# Mutations in a nanobody against an EFTu-like domain

The target is a translation elongation factor EFTu-like domain-containing protein from Rubroshorea leprosula, possibly a single domain of it: MPLVEWPCLFEVLDAVEIAPRDLKGPSRMPIIDKFKDMGTVVMGKVESGTMCEGDSLLVMPNKAQVKVLAIYCDEDKAIRAGPGENLQVKLSGIEEEDVLSGFVLCSVGKCFKL

The starting binder is a nanobody of 117 residues: EVQLVESGGGLVQPGGSLRLSCVGSGRISSKYRMGWYRQAPGQEPEFLARIGIFGKTDYADSVKGRFTISRDLAKSTVYLQMDYLKPEDTAVYYCNARGWNGSDDAWGQGTQVTVSS

Backbone model:
């Protein structure tokens, strides 16, 4: 039927344009540096998933349970951030001295809302 | 709270080069975006260059290709390499630190650069 568009082609084109990152999967951000500023701030680039203010996450390999208090991208506070974003993330639940470069901030994909 | 000290200014002939240094107290590279500005007498301050916490650089069009910002993370030092200097580059040059969350804006005292025969 010529009036029935190819939904798979349209959806495939949209998928190629918008879905190559794992936006719905577990959040993962390797930590490249850290500092203290009234709490622990960690820095990194999000590899997968969406990180949101208020998330409960883990710092691996210590398995420390942490909460995201604030997210900054290029000095702008953000409610959420996704793959490819360079972030500073303020955490509660871990001391700065207990975080080393190469540790990973992880979740089980809790940020599904917009 | 961060203190910044500029150095490396002076008198240079047109076409010459200078390298400015800005030494910060404490560990500045993880907490601060660092930048360079200049001000000639009777002029508004002019942004020149910035280096972000993740190392991304940004330049004003007026100096792009002639000026280069860089940093030495171990020495808490930011540099401005200035090449092909012109008389219109004569100004007081200031180092700036802006906090990771948009706070803690700090300035050095400035260093004079004079480009003259």
């Amino acid at each position: 039927m010529p009036l029935v568009e190819w939904p798979c082609l349209f959806e495939v084109l949209d998928a190629v344009e918008i879905a190559p990152r794992d936006l719905k999967g577990p959040s993962r951000m390797p930590i490249i540096d850290k500092f203290k500023d009234m709490g622990t701030v960690v820095m990194g680039k999000v590899e997968s998933g969406t990180m949101c203010e208020g998330d409960s996450l883990l710092v691996m390999p210590n398995k420390a349970q942490v909460k995201v208090l604030a997210i900054y991208c290029d000095e702008d506070k953000a409610i959420r951030a996704g793959p490819g974003e360079n972030l500073q993330v303020k955490l509660s639940g871990i001391e700065e001295e207990d975080v080393l470069s190469g540790f990973v901030l992880c979740s089980v994909g809790k940020c599904f809302k917009l | 709270e961060v203190q910044l000290v500029e150095s490396g200014g002076g008198l240079v002939q047109p076409g010459g080069s200078l390298r400015l240094s800005c030494v910060g107290s404490g560990r500045i590279s993880s907490k601060y975006r660092m930048g360079w500005y200049r001000q000639a007498p009777g002029q508004e301050p002019e942004f020149l260059a910035r280096i972000g916490i993740f190392g991304k650089t940004d330049y004003a069009d007026s100096v792009k290709g002639r000026f280069t910002i860089s940093r030495d993370l171990a020495k808490s030092t930011v540099y401005l390499q200035m090449d092909y200097l012109k008389p219109e580059d004569t100004a007081v040059y200031y180092c700036n630190a802006r906090g990771w969350n948009g706070s803690d804006d700090a300035w050095g005292q400035g260093t004079q650069v004079t480009v003259s025969s």

Residues are numbered sequentially along each chain, not by an antibody scheme. The site spans several target strands and adjoining loops, where Phe35, Val41, Met43, Tyr72 and Gln88 offer packing surface among the acidic Asp33, Asp37, Asp74 and Glu75. The binder meets it with all three binding loops, CDR1, CDR2 and CDR3.

Nothing here is measured; every structure and outcome is a computed prediction. Each design is made from and compared with the reference, the best design so far, which is initially the starting binder.

1. Threonine in place of Arg33 in CDR1 is paired with glutamate in place of Gly102 in CDR3. Arg33 forms salt bridges with target Asp74 and Glu75, and Gly102 grazes Glu75. With these mutations, the binder is expected to bind far less tightly. No reliable pose emerges, but removing a positive charge and adding a negative one beside an acidic loop is plausibly unfavorable.

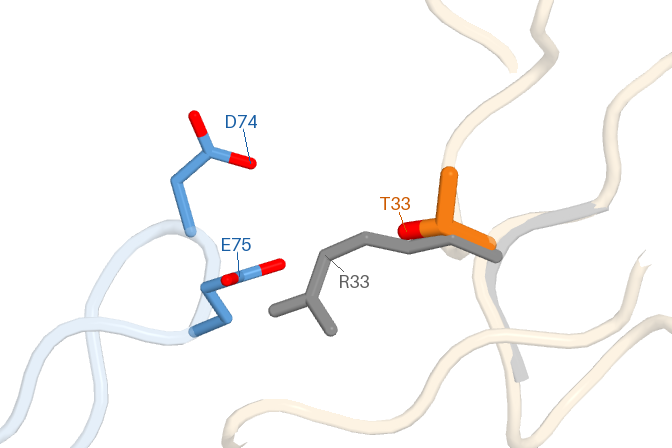
Threonine (orange) in place of Arg33 (gray), laid onto the earlier pose, with target Asp74 and Glu75 (blue). The close-ups each come from a single predicted structure, whose polar contacts are dashed; only those that persist from model to model count as bonds in the text.

2. This design has alanine in place of Ser30 in CDR1 and tyrosine in place of Trp100 in CDR3. Ser30 hydrogen-bonds to target Asp33, while Trp100 lies against target Phe35, Val41, Tyr72 and Gln88 and hydrogen-bonds to Asp37. Under these mutations, predicted binding is essentially unaffected, and neither is kept. Alanine loses the serine's bond, tyrosine reproduces the tryptophan's contacts, and binder Gly102 gains a backbone hydrogen bond with target Glu75. Either aromatic donor appears to serve in this pose.

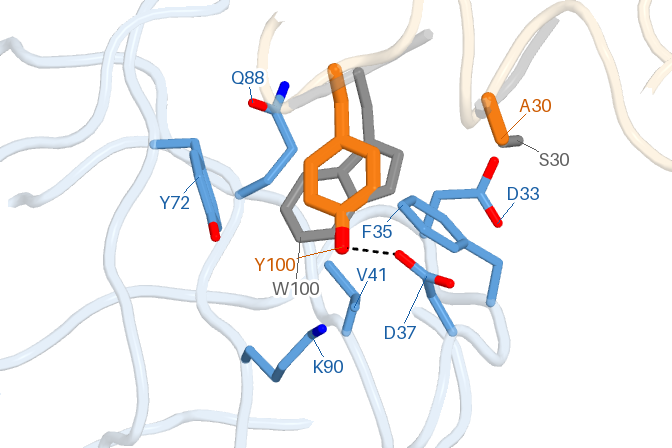
Tyrosine in place of Trp100 and alanine in place of Ser30, with target Asp33, Phe35, Asp37 and Tyr72.

3. Tyrosine in place of Trp100 returns, now with valine in place of Ile53, a CDR2 residue resting on target Met43. On evaluation, this binder is predicted to bind more strongly and becomes the reference. Valine touches both Met43 and Gln88 of the target, and tyrosine again preserves the tryptophan's contacts. Comparison with design 2 points to the smaller valine fitting better, although that design also differs at position 30.

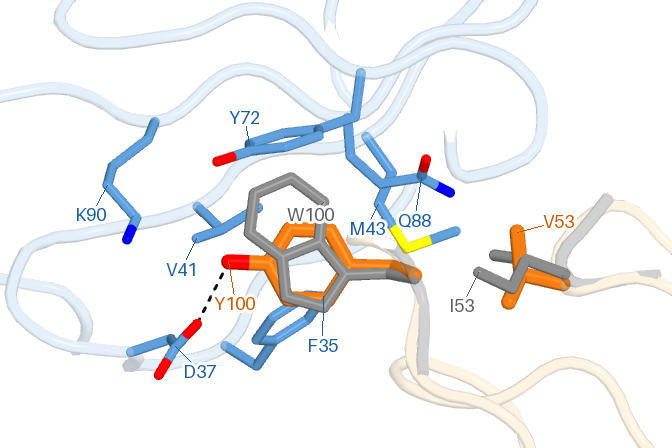
Tyrosine in place of Trp100 and valine in place of Ile53, the old binder laid onto the new pose, with target Asp37, Met43, Tyr72 and Gln88.

4. The mutations are proline in place of Arg50 in CDR2 and serine in place of Asn96 in CDR3. Neither original residue has a steady target contact. Carrying them, the binder is predicted to bind far worse than the reference. The new residues also stay off the target, but the pose shifts and binder Phe54 leaves target Gly44. The effect is probably indirect, perhaps because proline distorts the backbone supporting CDR2.

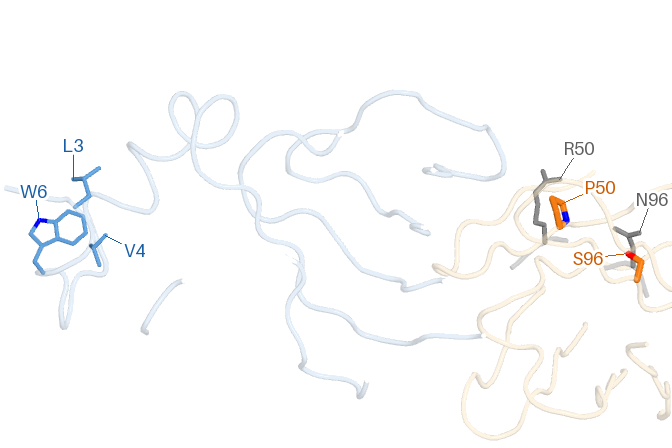
Proline in place of Arg50 and serine in place of Asn96, with target Leu3, Val4 and Trp6.

5. Threonine in place of Ser30 accompanies phenylalanine in place of Tyr100. In the reference, Ser30 rests on target Met43 and Tyr100 hydrogen-bonds to target Asp37. What this pair does to predicted binding is reduce it greatly. Threonine bonds to target Asp33, and phenylalanine keeps the ring packing without the Asp37 bond. The pose shifts, and binder Arg98 loses its salt bridge to target Glu75. The tyrosine hydroxyl may help position CDR3, though its effect is not isolated.

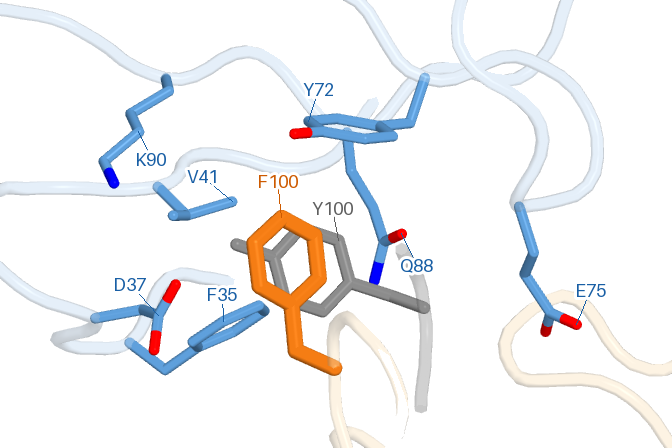
Phenylalanine in place of Tyr100, with target Phe35, Asp37, Val41 and Tyr72.

6. This design combines leucine in place of Arg50, histidine in place of Asp58, alanine in place of Tyr100 and asparagine in place of Asp105. Of these CDR2 and CDR3 residues, only Tyr100 steadily touches the target. With these mutations, the binder is expected to bind much less tightly, and it cannot be placed with confidence. Alanine cannot fill the space of a ring, a likely cost, but the other mutations may contribute.

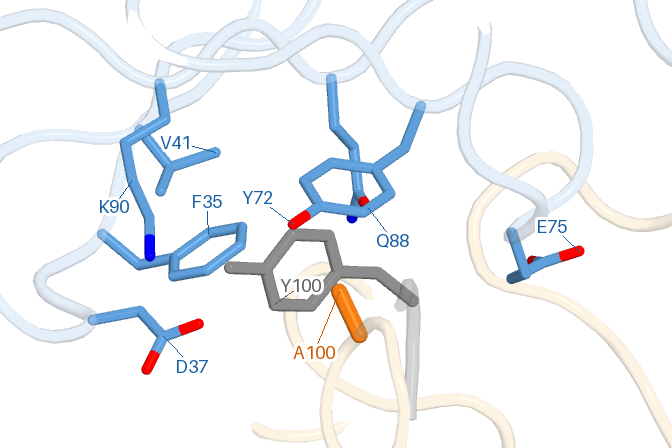
Alanine in place of Tyr100, with target Phe35, Val41, Tyr72 and Gln88.

7. The binder receives glutamate in place of Arg27, lysine in place of Asp58, asparagine in place of Gly99 and histidine in place of Asn101. The first two positions have no steady partner in the reference; in CDR3, Gly99 grazes target Glu75 and Asn101 leans on target Tyr72. Under these mutations, predicted binding is worse. Histidine keeps Tyr72 and adds a hydrogen bond to target Asp37, but the pose shifts and binder Arg98 loses its bridge to Glu75. The added bond apparently does not offset the wider disturbance.

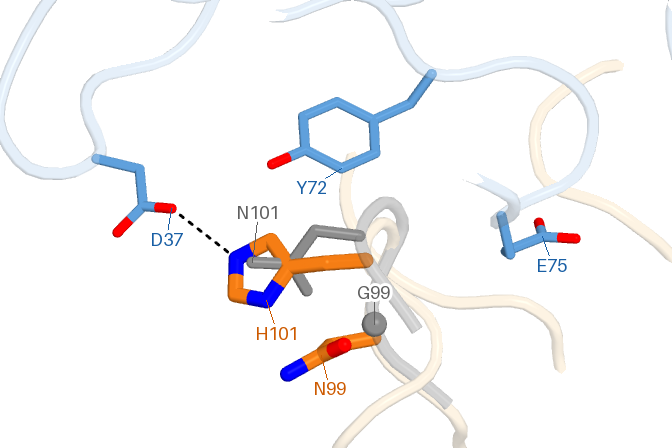
Histidine in place of Asn101 and asparagine in place of Gly99, with target Asp37, Tyr72 and Glu75.

8. Methionine in place of Arg33 joins leucine in place of Arg50, isoleucine in place of Val53 and tyrosine in place of Asn101. Arg33 pairs with target Glu75, Val53 touches target Met43 and Gln88, and Asn101 touches target Tyr72. On evaluation, this binder is predicted to bind far more weakly than the reference. No dependable pose shows why, although, as in design 1, a positive charge facing the acidic loop is gone.

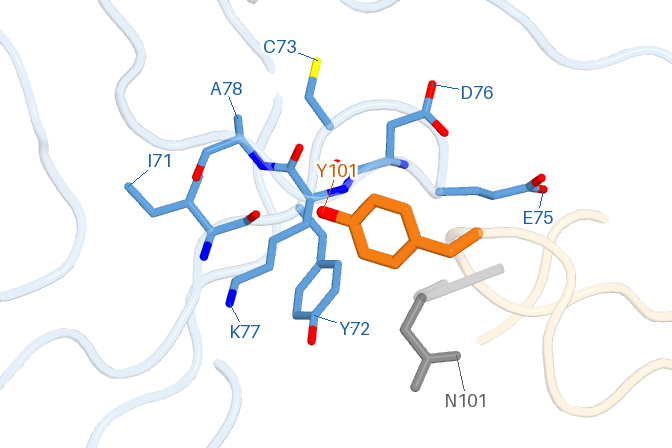
Tyrosine in place of Asn101, laid onto the earlier pose, with target Ile71, Tyr72 and Glu75.

9. Tyrosine in place of Phe54 comes with arginine in place of Tyr100. Phe54, in CDR2, sits against target Ile32, Met43, Gly44, Asn86, Leu87 and Gln88, while Tyr100 covers the patch around target Val41. Carrying both mutations, the binder is predicted to bind far worse, and its pose is uncertain. Burying a hydroxyl or a charge on these partly nonpolar surfaces could be costly.

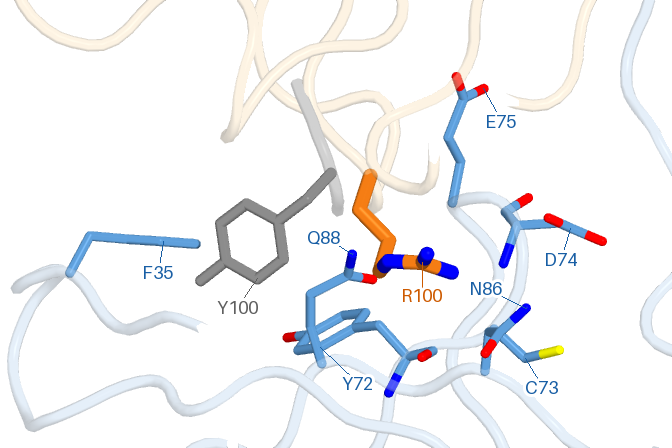
Arginine in place of Tyr100, laid onto the earlier pose, with target Phe35, Tyr72, Asp74 and Glu75.

10. This design has tyrosine in place of Arg27, lysine in place of Phe54, methionine in place of Asp58 and histidine in place of Asn101. Only Phe54, around target Met43, and Asn101, on target Tyr72, have steady contacts. What the set does to predicted binding is reduce it sharply. No trustworthy pose results. Trading a well-packed ring for a flexible, charged chain is a plausible cause, but is not tested alone.

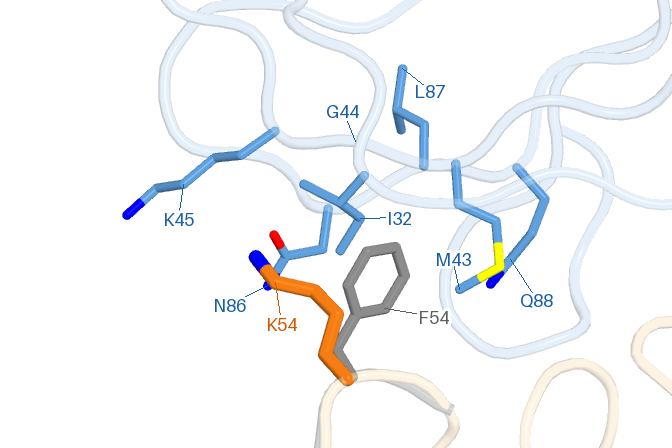
Lysine in place of Phe54, laid onto the earlier pose, with target Ile32, Met43, Asn86 and Leu87.

11. CDR3 takes serine in place of Gly99, which grazes target Glu75, and phenylalanine in place of Asn101, which touches only target Tyr72. With these mutations, the binder is expected to bind more tightly, and it becomes the reference. Phenylalanine spreads across target Val41, Ala70, Tyr72, Gln88 and Lys90, while serine only brushes Asp37. The pose shifts, and binder Tyr100 now bonds to target Glu75 and, through its backbone, to Tyr72. Broader nonpolar packing is a likely explanation, though serine may also shape the loop.

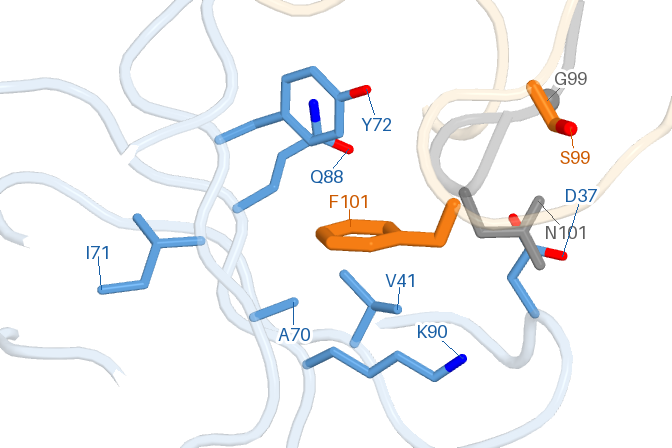
Phenylalanine in place of Asn101 and serine in place of Gly99, the old binder laid onto the new pose, with target Asp37, Val41, Ala70, Tyr72 and Lys90.

12. Leucine in place of Ser30 is paired with glutamine in place of Tyr100. Ser30 now only skims target Asp33, Phe35 and Met43, and Tyr100 lies against target Tyr72, Glu75 and Gln88. Under these mutations, predicted binding is far worse. Leucine reaches Met43 as binder Val53 loses it, and glutamine hydrogen-bonds to Gln88 instead of Glu75. Crowding near Met43, loss of the ring, or both may be responsible.

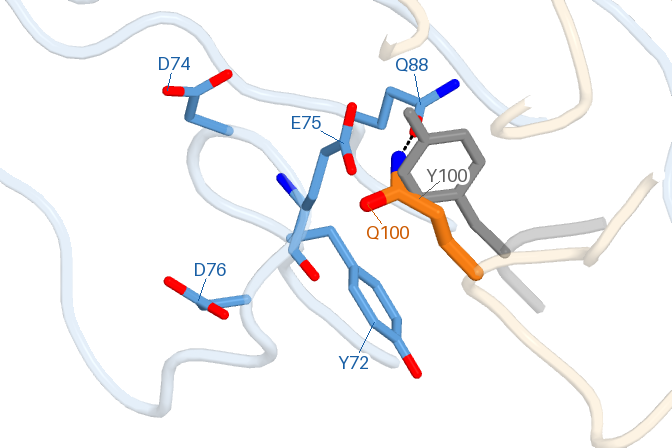
Glutamine in place of Tyr100, with target Tyr72, Glu75 and Gln88.

13. The mutations are isoleucine in place of the lightly engaged Ser30 and leucine in place of Phe101, which covers the patch around target Val41 and Ala70. On evaluation, this binder is predicted to bind far more weakly than the reference. Isoleucine settles on target Phe35 and Met43, but leucine reaches only Asp37 and Tyr72. Binder Val53 again loses Met43, and binder Arg33 loses its bridge to target Glu75. Leucine seems a poor substitute for a flat ring, and bulk at position 30 may add to the cost.

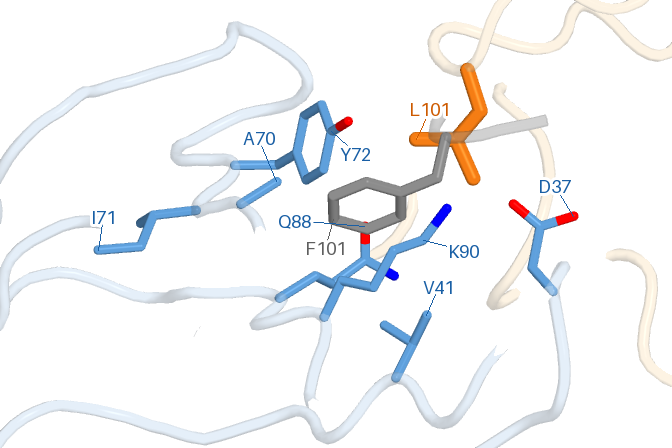
Leucine in place of Phe101, with target Asp37, Val41, Ala70 and Tyr72.

14. This design combines alanine in place of Ser29, arginine in place of Lys31, serine in place of Gly52 and arginine in place of Asp104. Lys31, in CDR1, touches target Phe35 and Asp37 and bonds to the Lys36 backbone. Gly52, in CDR2, grazes target Glu75, and the other two lack steady contacts. Carrying these mutations, the binder is predicted to bind better and becomes the reference. Arg31 keeps Phe35, forms a salt bridge with target Asp33 and bonds to the Lys34 backbone. Ser52 and the backbones of binder Val53 and Phe54 hydrogen-bond to target Asp74, although binder Arg33 loses its Glu75 bridge. Ala29 and Arg104 have no steady partners. Better pairing with the acidic residues probably helps, but no single mutation can be credited.

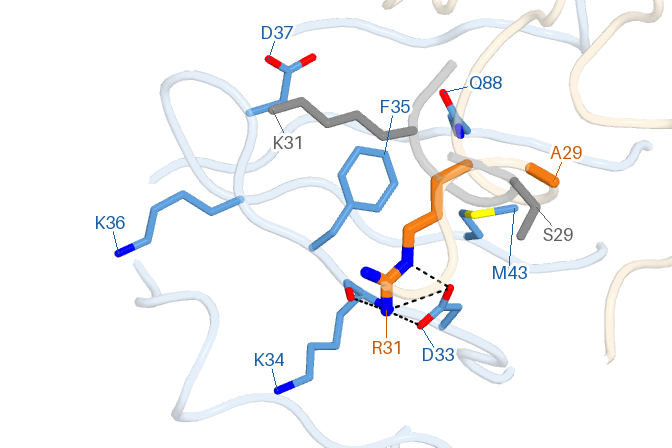
Arginine in place of Lys31 and alanine in place of Ser29, with target Asp33, Lys34, Phe35 and Gln88.

15. Asparagine stands in place of both Tyr100 and Phe101. Tyr100 now lies against target Tyr72, Asp74, Glu75 and Gln88 and bonds to Asp74, while Phe101 covers the neighboring strands. What the pair does to predicted binding is reduce it. Both asparagines touch Tyr72, and Asn100 bonds to Gln88 and the Asp74 backbone, but most of the packing disappears. Small polar groups apparently cannot make up for the rings.

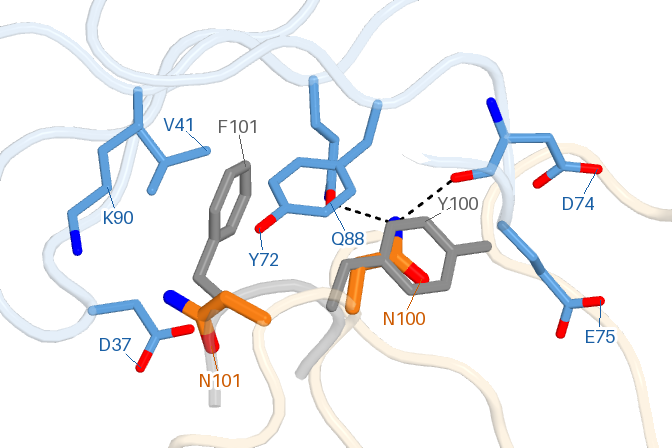
Asparagine in place of Tyr100 and Phe101, with target Val41, Tyr72, Asp74 and Gln88.

16. The same positions, both in contact with target Tyr72 and Gln88, take tryptophan in place of Tyr100 and aspartate in place of Phe101. With these mutations, the binder is expected to bind far less tightly. The pose shifts, tryptophan occupies much the same patch as in the starting binder, and aspartate touches only Tyr72. Binder Val53 loses its bond to target Asp74. Lost packing at position 101 and an added negative charge at an acidic site are both plausible costs.

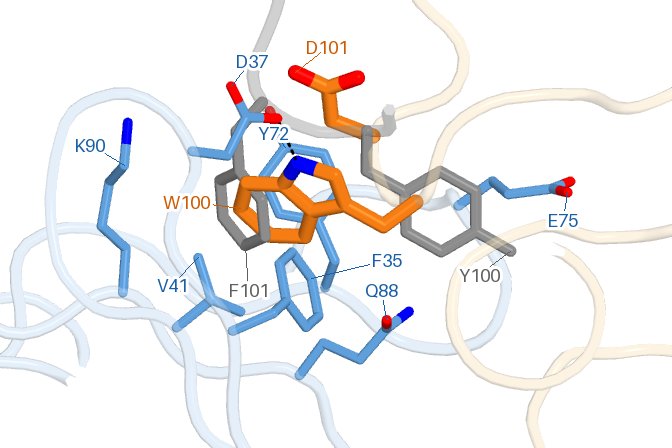
Tryptophan in place of Tyr100 and aspartate in place of Phe101, with target Phe35, Asp37, Val41 and Tyr72.

17. Isoleucine in place of Val53 accompanies tyrosine in place of Phe101. Val53 contacts target Asp74 and Gln88, and Phe101 reaches target Ala70, Val89 and Lys90, among others. Under these mutations, predicted binding is far worse. Isoleucine keeps the valine's contacts, but tyrosine leaves Ala70 and Val89 for target Phe35 and Asp37 and bonds to Gln88. Binder Tyr100 loses Asp74. The added hydroxyl may not suit the phenylalanine's niche, though isoleucine could share responsibility.

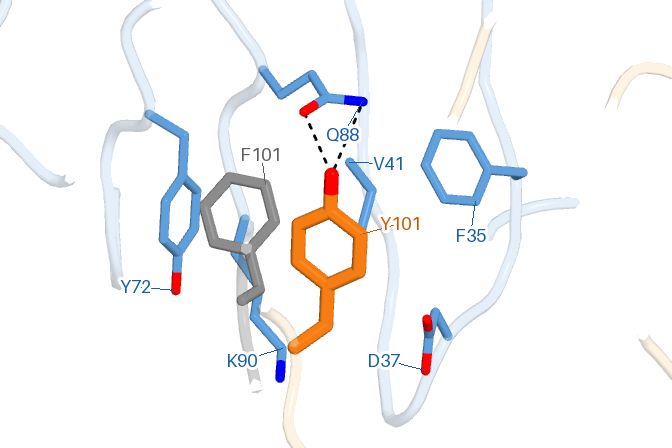
Tyrosine in place of Phe101, the old binder laid onto the new pose, with target Phe35, Asp37, Gln88 and Lys90.

18. This design has isoleucine in place of Arg27, a CDR1 residue that pairs with target Asp33 in this reference, and leucine in place of Val53, which touches target Asp74 and Gln88. On evaluation, it is predicted to bind much more weakly. Isoleucine finds no steady partner. Leucine rests on target Phe35, Met43 and Gln88, but the backbone bonds from binder positions 53 and 54 to Asp74 vanish. The lost salt bridge and a displaced CDR2 may both count.

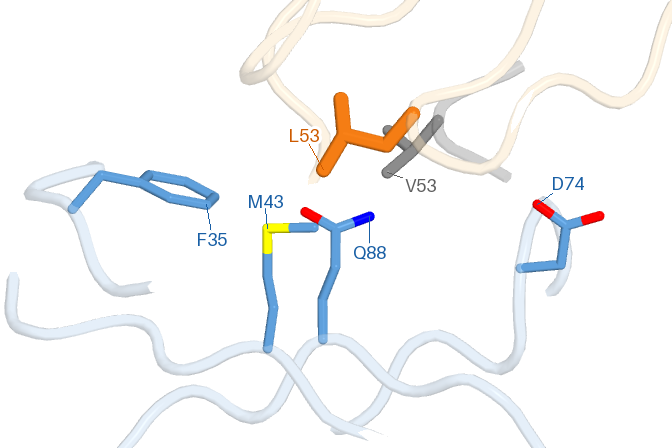
Leucine in place of Val53, with target Phe35, Met43, Asp74 and Gln88.

19. Alanine in place of Val53 comes with tryptophan in place of Tyr100. Both original residues bond to target Asp74 and touch Gln88. Carrying these mutations, the binder is predicted to bind worse than the reference. Alanine only brushes target Met43 and Gln88, tryptophan keeps Tyr72 and Glu75, and neither bonds to Asp74. Binder Phe101 also loses target Ala70 and Lys90. One side chain may be too small and the other too large for this pose.

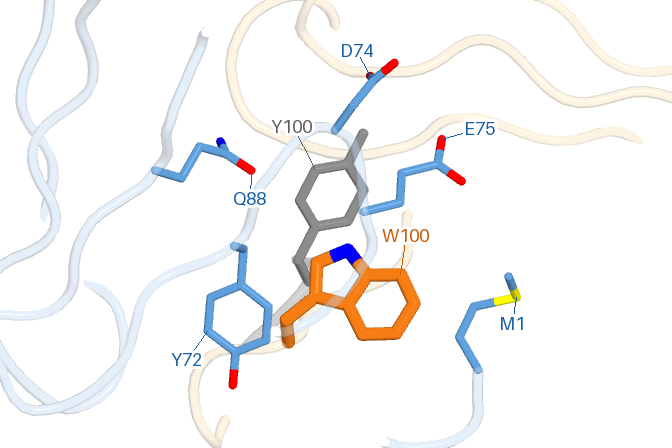
Tryptophan in place of Tyr100, with target Tyr72, Asp74, Glu75 and Gln88.

The best design overall is design 14, which also carries the mutations of designs 3 and 11: EVQLVESGGGLVQPGGSLRLSCVGSGRIASRYRMGWYRQAPGQEPEFLARISVFGKTDYADSVKGRFTISRDLAKSTVYLQMDYLKPEDTAVYYCNARSYFGSRDAWGQGTQVTVSS

It is predicted to bind far better than the starting binder, and its interface is modelled with confidence.

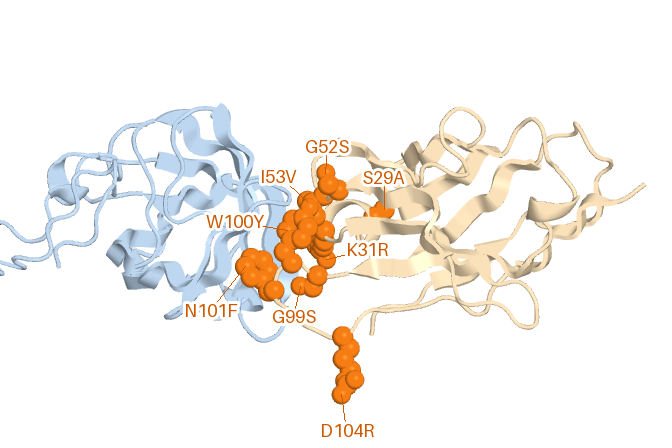
The final complex, with the target in pale blue, the binder in pale orange and side chains that differ from the start as orange spheres.

Against this target, the predictions favor aromatic residues at binder positions 54, 100 and 101. Phe54 lies on target Met43, Asn86 and Leu87. Tyr100 packs against target Tyr72 and hydrogen-bonds to Asp74, and Phe101 covers the strand surface around target Val41, Ala70 and Lys90. Beside them, valine appears to be the best-fitting size at position 53.

Around these rings, the predictions favor positive charges and hydrogen-bond donors facing the target's acids. Binder Arg27 and Arg31 pair with target Asp33, Ser52 and the CDR2 backbone bond to target Asp74, and Ser99 and Ser103 bond to target Asp37.

The predictions disfavor designs that exchange the rings for small, aliphatic or charged residues, add a hydroxyl at position 54 or 101, or remove the one at position 100. The same holds for designs that enlarge binder Ser30 or replace binder Arg33 or Arg50. Because every design changes several residues at once, these preferences are inferences from combinations.